# Side-chain requirements of a minibinder against a type 1 glutamine amidotransferase

The target is a type 1 glutamine amidotransferase from Bacteroidia, possibly a single domain of the protein: MNKQKLRIHCIQHVDFEGIGYIESWAKNNNYELTYSLLYKQEEFPEQIDFDWLIVMGGPMNIYEDDKYPWLTGEKQFIKESINSDKTVLGFCLGSQLIADVLGAKVKRNKDIEIGWFPVNLTDFGKSHKIFQDLNFDNPVFHWHGDTFDIPAKCEHIAYSKACTHQAFIYKGKVIGFQFHLEVTPYSLANMVENGKDELIRSEYVQSQSEITGNSQYINPCNEILTEILNRLSKQSV

The starting design is a helical minibinder of 73 residues: MSRREKRRRAKRYALRLARLYAELGDAEEALRFEIIADSGSLMYFNYYLKQALGGENERTREEARRILEELER

Backbone model:
């Protein structure tokens, strides 16, 4: 038994905000992908049926459980997955859901951050086997106005000038990213097409032309993500 | 127009579509537009407004077209 064929389950809240580059990575490794498309009211699998959980972004206010009781079920499923020792990744809203499940608050960030901006690893991140030696010299992609506190159980992994809390890790296998390493040309085009009304001038909001004119940063982001995913896939051997 | 004003306007339009979808018995789309309204997200509002414009139901297409015209004023 040398290489485990991972069964990766994905929660997706809107059809244009899928797992992006992660789909290519999984297919290149012959890993299995399954989905709960919550915008189609699809059910969650049993814990025995998957190895990794990936939680994507979406429009929801994560604190409206009483208005949307299915949100309570999603949070419970994420919590069960963490407690069942799954590898769990979240992006944007998905990272905020993980932070909430781990007992941290989600709140408005001091700045709206949209476009290509740098992040820095913390000292802990620089020494952590999942993140060490990764090249964050290039900007990464952002589209957010909210942030999370770092859960008390977690380690703070990344920060930026606009947003102190950019990433966290729990038990070496539960990771939240406020930014998008999974971006693709398709996902970038869709976010710009539908979100250009949000591109109102401020210190950490780029114009449409700055965002689309800097697509060369996609590949560096995907390279970082490839290494993180590869390291996560190997750490149980 | 400010980001807050844009979000308030998108919320009103999303709720108009939610009510129309509820009248038509489309609970899934009605809930979707309620979620969009609560979020205040212009990106998701614009995406699903375009889906309504190209959808199968004549009443929702017409309402989406009307909303687009109002947004352009």
């Amino acid at each position: 038994m040398n290489k485990q064929k991972l069964r990766i389950h994905c929660i997706q809240h809107v059809d244009f905000e899928g797992i992006g580059y992660i789909e290519s990575w999984a297919k290149n490794n012959n890993y299995e992908l399954t989905y709960s498309l919550l915008y189609k009211q699809e059910e969650f699998p049993e814990q025995i049926d998957f190895d990794w959980l990936i939680v994507m972004g979406g429009p929801m206010n994560i604190y409206e459980d009483d208005k949307y009781p299915w949100l309570t079920g999603e949070k419970q499923f994420i919590k069960e997955s963490i407690n069942s020792d799954k590898t769990v990744l979240g992006f944007c809203l998905g990272s905020q859901l993980i932070a909430d499940v781990l007992g941290a608050k989600v709140k408005r960030n001091k700045d709206i951050e949209i476009g290509w901006f740098p992040v820095n690893l913390t000292d802990f991140g620089k020494s952590h086997k999942i993140f060490q030696d990764l090249n964050f010299d290039n900007p990464v992609f952002h589209w957010h106005g909210d942030t999370f506190d770092i859960p008390a159980k977690c380690e703070h992994i990344a920060y930026s000038k606009a947003c102190t809390h950019q990433a966290f890790i729990y038990k070496g296998k539960v990771i939240g990213f406020q930014f998008h390493l999974e971006v693709t040309p398709y996902s970038l085009a869709n976010m710009v097409e539908n979100g250009k009304d949000e591109l109102i001038r401020s210190e950490y909001v780029q114009s449409q032309s700055e965002i689309t004119g800097n697509s060369q940063y996609i590949n560096p982001c995907n390279e970082i993500l490839t290494e993180i995913l590869n390291r996560l896939s190997k750490q149980s051997v | 127009m400010s980001r807050r004003e844009k979000r308030r306007r998108a919320k009103r339009y999303a709720l108009r579509l939610a009510r129309l979808y509820a009248e038509l018995g489309d609970a899934e789309e009605a809930l979707r537009f309620e979620i969009i309204a609560d979020s205040g997200s212009l990106m998701y509002f614009n995406y699903y407004l375009k889906q309504a414009l190209g959808g199968e139901n004549e009443r929702t297409r017409e309402e989406a077209r009307r909303i687009l015209e109002e947004l352009e004023r």

The site is built mainly from target loops and a helical stretch running from Asn190 to Glu198. The binder's third helix lies against that stretch and the loop containing Val14, Asp15, Phe16 and Glu17. Its second helix faces the target's Pro59, Met60, Lys67 and Tyr68, while its first reaches Ile112 and Ile200.

All structures and binding effects described here are computed, and none has been measured. Each trial is compared with the reference, the best design up to that point.

## Contacts along the second and third helices

Trial 1 changes binder leucine 31 to glutamine and leucine 42 to methionine, and the pair ranks better than the starting design. Gln31 rests against the target's Tyr68, as the leucine does. Met42 likewise keeps its predecessor's contacts with the target's Asp197 and Glu198, including a backbone hydrogen bond to the latter. Flexible side chains may suit these partly polar surfaces, but unchanged contacts cannot explain the gain or assign it to either mutation. Both enter the reference.

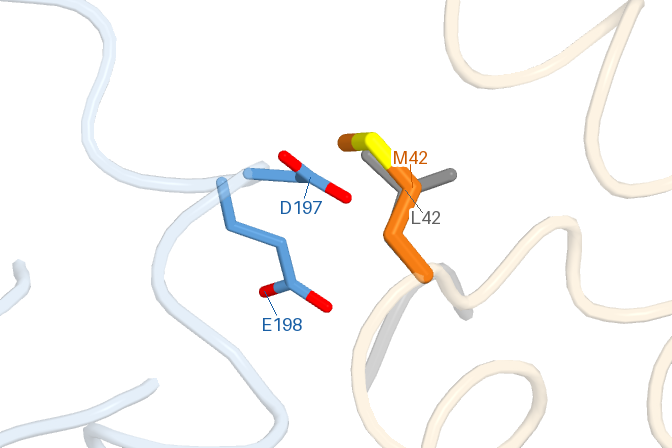
Leucine 42 to methionine beside target Asp197 and Glu198, with the old side chain in gray, the new one in orange and target residues in blue. Here and below, any dashes link polar atoms that lie close in one sampled model; only those that persist from model to model count as bonds in the text.

Trial 2, tyrosine 44 to arginine with tyrosine 47 to glutamate, brings a large predicted loss. In the reference, Tyr44 lies against the target's Val14, Phe16, Gly58 and Pro59 and hydrogen-bonds to Glu17. Tyr47 contacts the target's Phe16 and Asn194 and hydrogen-bonds to Asp15. The variant cannot be placed reliably. Charged groups are probably poor substitutes for rings on this largely nonpolar patch, and Glu47 could also repel Asp15, though the effects are not separated.

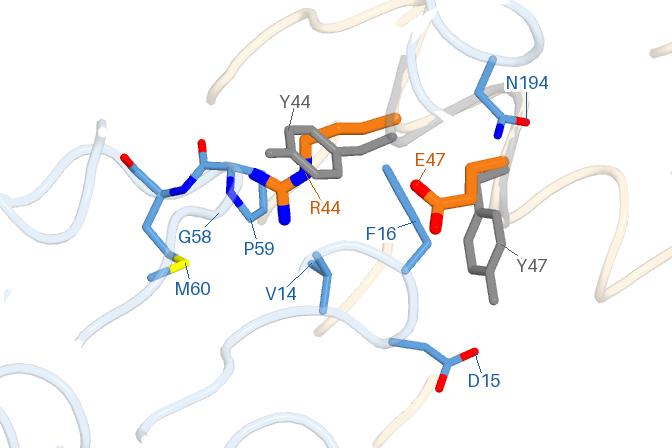
Tyrosine 44 to arginine and tyrosine 47 to glutamate, overlaid on the earlier pose near target Val14, Asp15, Phe16, Pro59 and Asn194.

In trial 3, glutamate 28 to lysine ranks far worse. The glutamate only grazes the target's Tyr39, Lys40 and Gln41, and the lysine settles against Gln41. Such light contacts say little about so large a loss. One possibility is that the charge reversal turns an attraction to the target's Lys40 into a repulsion.

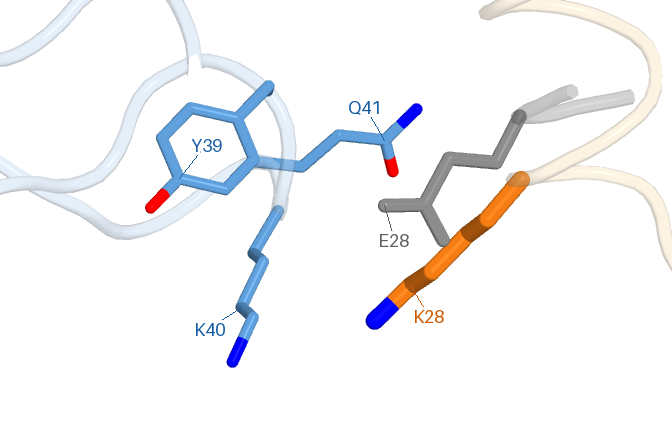
Glutamate 28 to lysine near target Tyr39, Lys40 and Gln41.

Trial 4 lengthens aspartate 38 to glutamate, at a large predicted cost. Asp38 forms a salt bridge with the target's Lys67 and a hydrogen bond with Tyr68, while sitting close to the like charge of Glu64. With glutamate, the binding mode becomes uncertain. Since the charge is preserved, reach is the likely issue: an extra methylene could carry the carboxylate past its partners or toward Glu64.

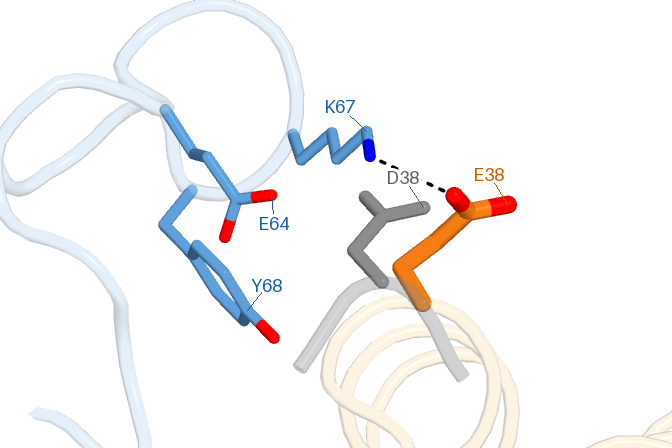
Aspartate 38 to glutamate among target Glu64, Lys67 and Tyr68.

A large predicted loss follows glutamate 34 to alanine in trial 5. Glu34 makes only glancing contact with the target's Tyr68, yet the alanine variant has no dependable position on the target. The contacts do not account for this result.

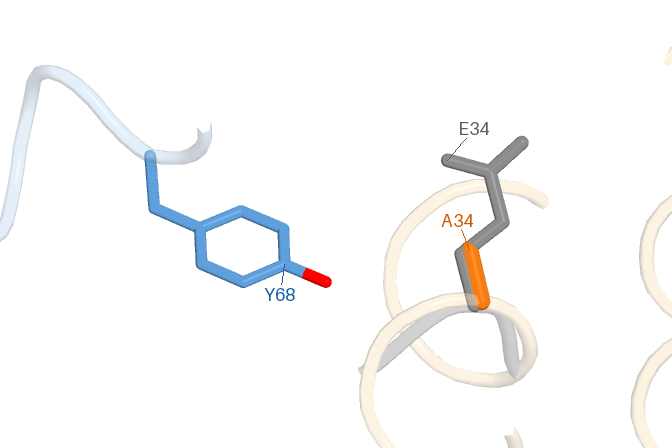
Glutamate 34 to alanine, overlaid on the earlier pose beside target Tyr68.

Trial 6 combines glutamate 34 to tyrosine with methionine 43 to glutamine and ranks far worse. Whereas Glu34 is peripheral, Met43 fits among the target's Phe16, Trp143, Met191, Asn194 and Gly195, with its backbone hydrogen-bonded to Glu198. No trustworthy complex emerges for the variant. Burying a polar amide in this mostly hydrophobic pocket should be costly, but trial 5 shows that changing Glu34 alone can produce a similar loss.

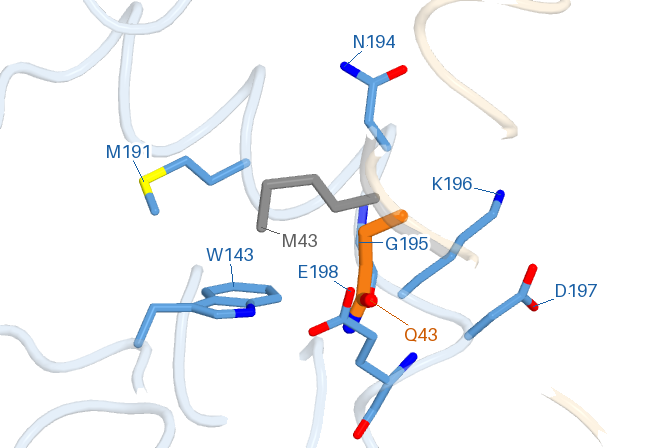
Methionine 43 to glutamine, overlaid on the earlier pose near target Trp143, Met191, Asn194, Gly195 and Glu198.

In trial 7, glutamate 28 to alanine and tyrosine 47 to proline together give a large predicted loss. The variant's placement is unresolved. Alanine removes the charge near the target's Lys40, and proline removes the ring and hydroxyl that engage Asp15, Phe16 and Asn194. Proline also lacks a backbone amide hydrogen and may distort the third helix. Either mutation could be responsible.

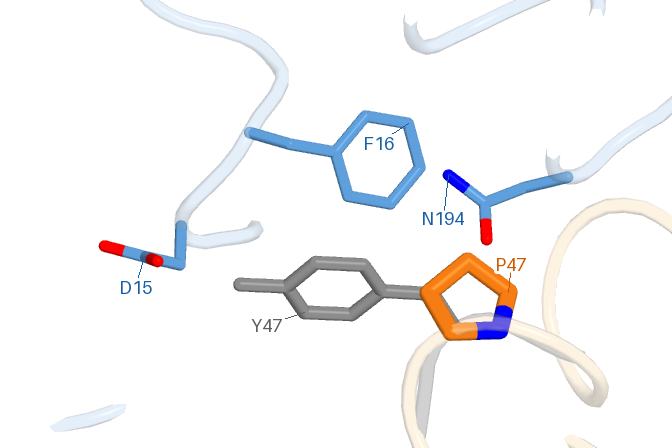
Tyrosine 47 to proline, overlaid on the earlier pose near target Asp15, Phe16 and Asn194.

Trial 8 changes tyrosine 44 to phenylalanine, which ranks far worse. The ring that covers the target's Val14, Phe16 and Pro59 remains, and only the hydroxyl that bonds to Glu17 is removed. Even so, the prediction no longer settles on a binding mode. This isolated change suggests that the hydrogen bond is important for holding the ring in place.

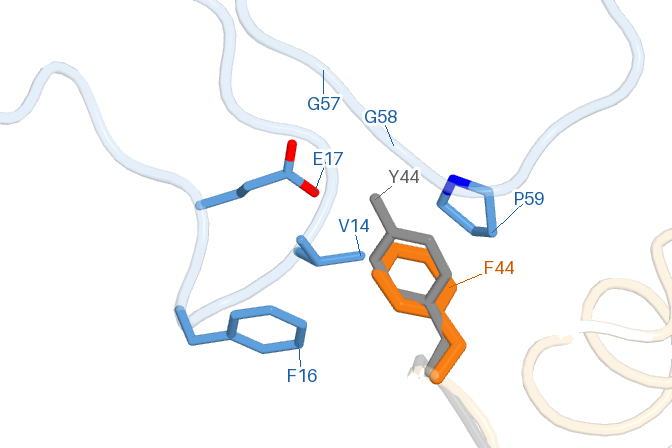
Tyrosine 44 to phenylalanine, overlaid on the earlier pose near target Val14, Phe16, Glu17, Gly58 and Pro59.

With tyrosine 48 to arginine, trial 9 also incurs a large predicted loss. Tyr48 only brushes the target's Val14 and Asp15, and the arginine variant cannot be positioned with confidence. A nearby acid is evidently no guarantee that a positive charge will help. The ring may shield Val14 or support neighboring binder side chains, though its light contacts leave the cause open.

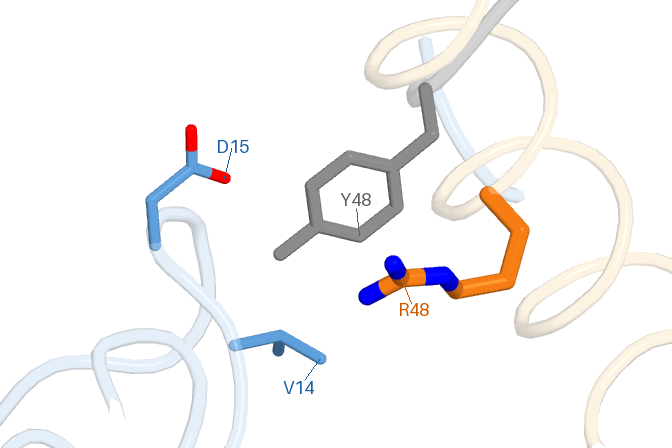
Tyrosine 48 to arginine beside target Val14 and Asp15.

Trial 10, arginine 32 to methionine, yields a predicted gain. Arg32 hydrogen-bonds to the backbone of the target's Tyr39, whereas Met32 lies against Val14. Elsewhere, binder Glu28 makes closer contact with the target's Lys40 and Gln41, and Ile35 gains a backbone hydrogen bond to Tyr68. Extending the nonpolar cover over Val14 appears to be worth more than the lost hydrogen bond. Met32 joins the reference.

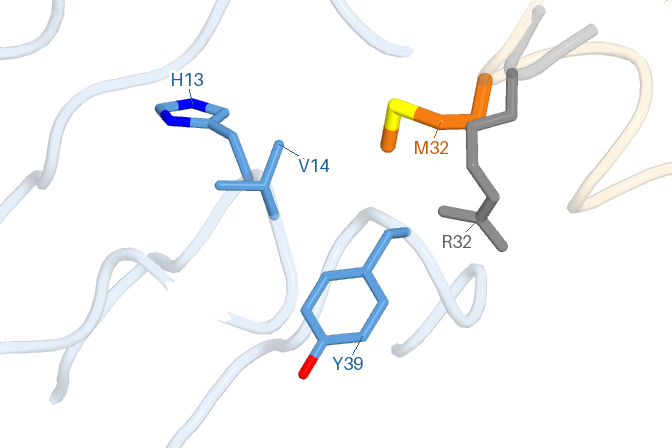
Arginine 32 to methionine near target His13, Val14 and Tyr39.

Trial 11 pairs aspartate 38 to glutamate with methionine 43 to leucine, and the result ranks far worse than the updated reference. The variant has no well-defined placement, so neither the salt bridge to the target's Lys67 nor the fit against Trp143 and Met191 can be confirmed. Branched leucine may fill the pocket less well than methionine. However, Glu38 already produces a large loss in trial 4, so leucine's own effect remains unknown.

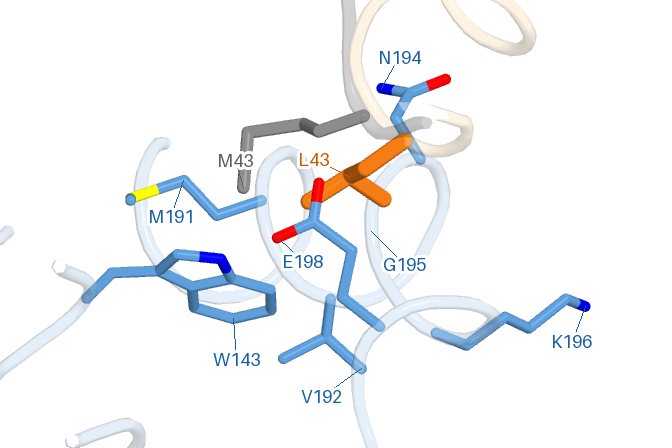
Methionine 43 to leucine, overlaid on the earlier pose near target Trp143, Met191, Asn194, Gly195 and Glu198.

## The first helix and the margins of the site

Trial 12 changes arginine 8 to glutamate and leaves the ranking essentially unchanged. Neither side chain makes a lasting contact with the target, which probably explains why the charge reversal is tolerated. Binder Ser39 loses its contact with the target's Pro59 without evident cost. The reference keeps Arg8.

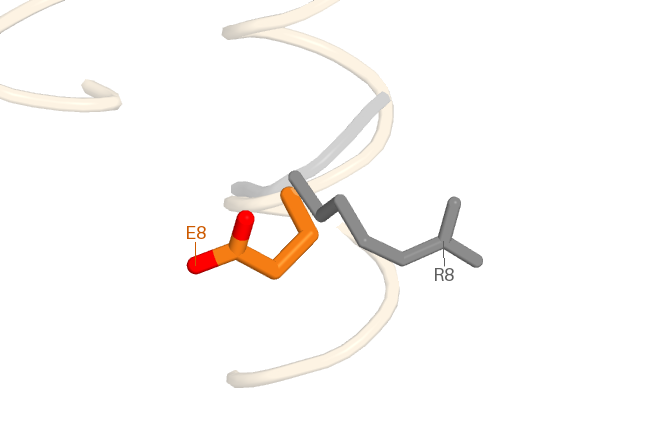
Arginine 8 to glutamate, with no target residue close enough to be drawn.

In trial 13, glutamate 28 to aspartate with tyrosine 47 to glutamate ranks far worse. The binder adopts a different pose, in which neither new residue engages the target consistently. Position 28 loses the target's Lys40 and Gln41, and position 47 loses Asp15, Phe16 and Asn194. An acid replacing the ring beside Asp15 is a plausible cause, but the shorter reach of Asp28 may also contribute.

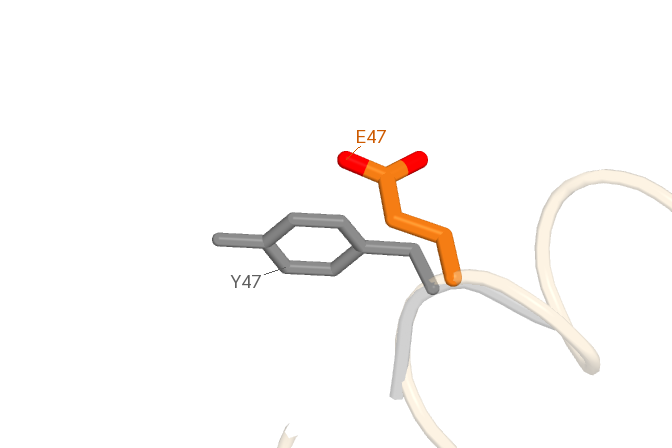
Tyrosine 47 to glutamate, with the old binder overlaid on the new pose and no target residue close enough to be drawn.

Lysine 6 to valine, in trial 14, ranks better. Lys6 touches the target's Ile200 and hydrogen-bonds to the backbone of Asp197, while Val6 keeps only the Ile200 contact. Binder Ser41 gains a hydrogen bond to the target's Glu198, although Glu28, Asp38 and Met42 lose close packing with Lys40, Lys67 and Glu198, respectively. A compact hydrophobic group may suit Ile200 better than a long charged one, but the accompanying shifts could matter too. Val6 is carried forward.

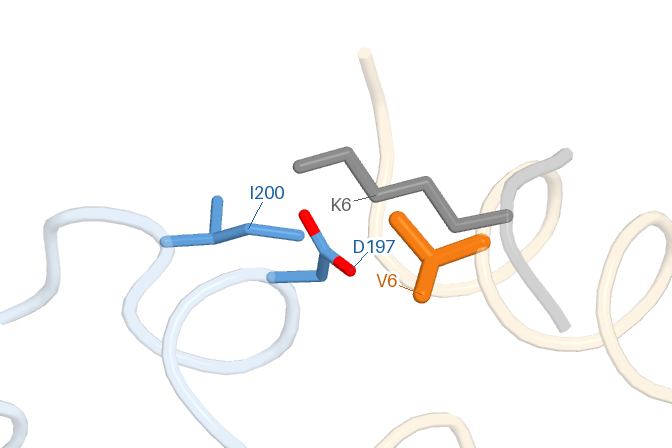
Lysine 6 to valine beside target Asp197 and Ile200.

Trial 15 extends valine 6 to isoleucine, with no appreciable predicted gain or loss. Ile6 also rests on the target's Ile200, and binder Glu28 regains its contact with Lys40. Either branched hydrophobic side chain seems sufficient here, and the reference retains valine.

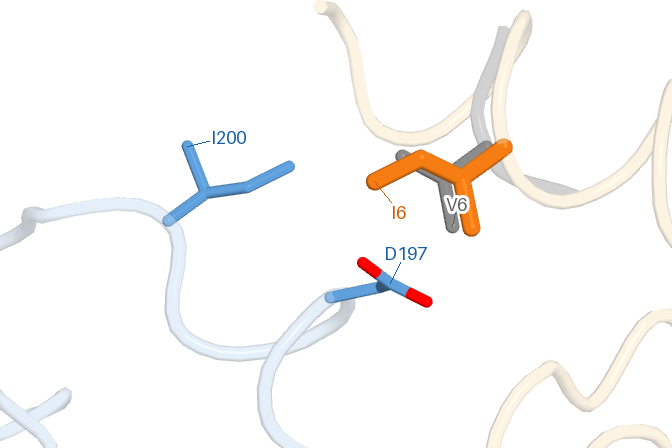
Valine 6 to isoleucine beside target Asp197 and Ile200.

## The face against Val14 to Glu17

Trial 16, tyrosine 48 to leucine, produces a predicted loss. In the current reference, Tyr48 lies against the target's Val14 and hydrogen-bonds to the backbone of Asp15. Leucine maintains neither interaction, and the contacts of binder Met32 with Val14 and Ser39 with Pro59 also disappear. Together with the arginine result, this suggests that the position benefits from tyrosine's combination of ring and hydroxyl.

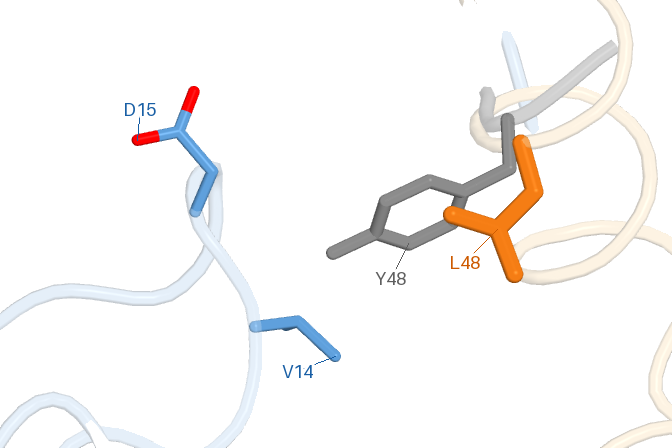
Tyrosine 48 to leucine beside target Val14 and Asp15.

Trial 17 changes tyrosine 44 to tryptophan and tyrosine 47 to alanine, and ranks far worse. No reliable binding mode is found. Tryptophan lacks the hydroxyl that reaches the target's Glu17 and may crowd Gly58 and Pro59, while alanine gives up the Asp15 hydrogen bond and the cover over Phe16. Their separate contributions are unknown.

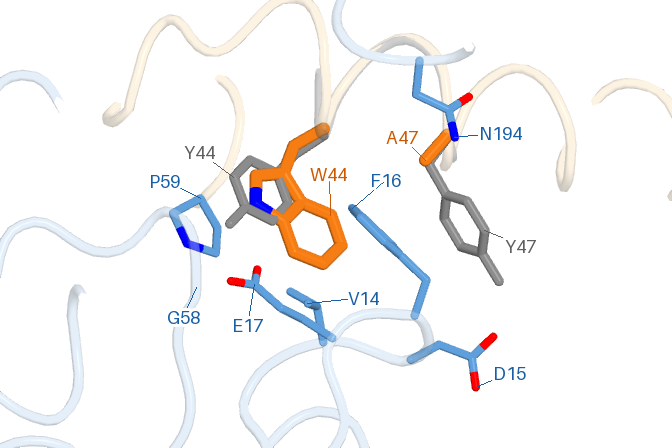
Tyrosine 44 to tryptophan and tyrosine 47 to alanine, overlaid on the earlier pose near target Val14, Asp15, Phe16, Glu17, Pro59 and Asn194.

## What the site favors

The best design is the reference established in trial 14, which carries Val6, Gln31, Met32 and Met42. It ranks far better than the starting design, and its interface is predicted with confidence.

Its sequence is: MSRREVRRRAKRYALRLARLYAELGDAEEAQMFEIIADSGSMMYFNYYLKQALGGENERTREEARRILEELER

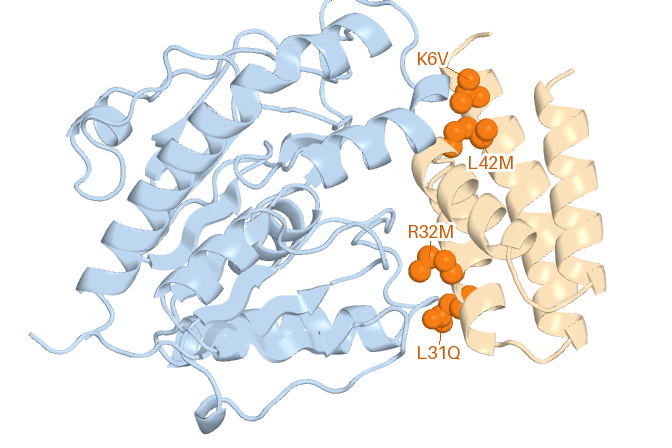
The final complex, with the target in pale blue, the binder in pale orange and side chains that differ from the start as orange spheres.

The predictions favor a third helix that presents tyrosines to the target's Val14 to Glu17 loop, pairing nonpolar contact with hydrogen bonds. The evidence is most direct for binder Tyr44 and Tyr48. Tyr47 and the pocket-filling Met43 also look central, although they are only ever mutated alongside other residues. Binder Asn46 and Lys50 add polar contacts to the target's Glu193 to Asp197 stretch, and Arg3 and Ile35 meet Ile200 and Pro59, respectively, but these positions are untested.

Around this core, the predictions favor a short acid at binder position 38 for the target's Lys67 and Tyr68, methionine at 32 against Val14, and valine or isoleucine at 6 against Ile200. Gln31 and Met42 are supported as a pair. The changes to avoid are removing the hydroxyl of Tyr44, replacing the interface tyrosines with charged or aliphatic residues, lengthening Asp38, reversing the charge of Glu28 and truncating Glu34. Those two glutamates show that a residue with little direct contact can still matter greatly to predicted binding.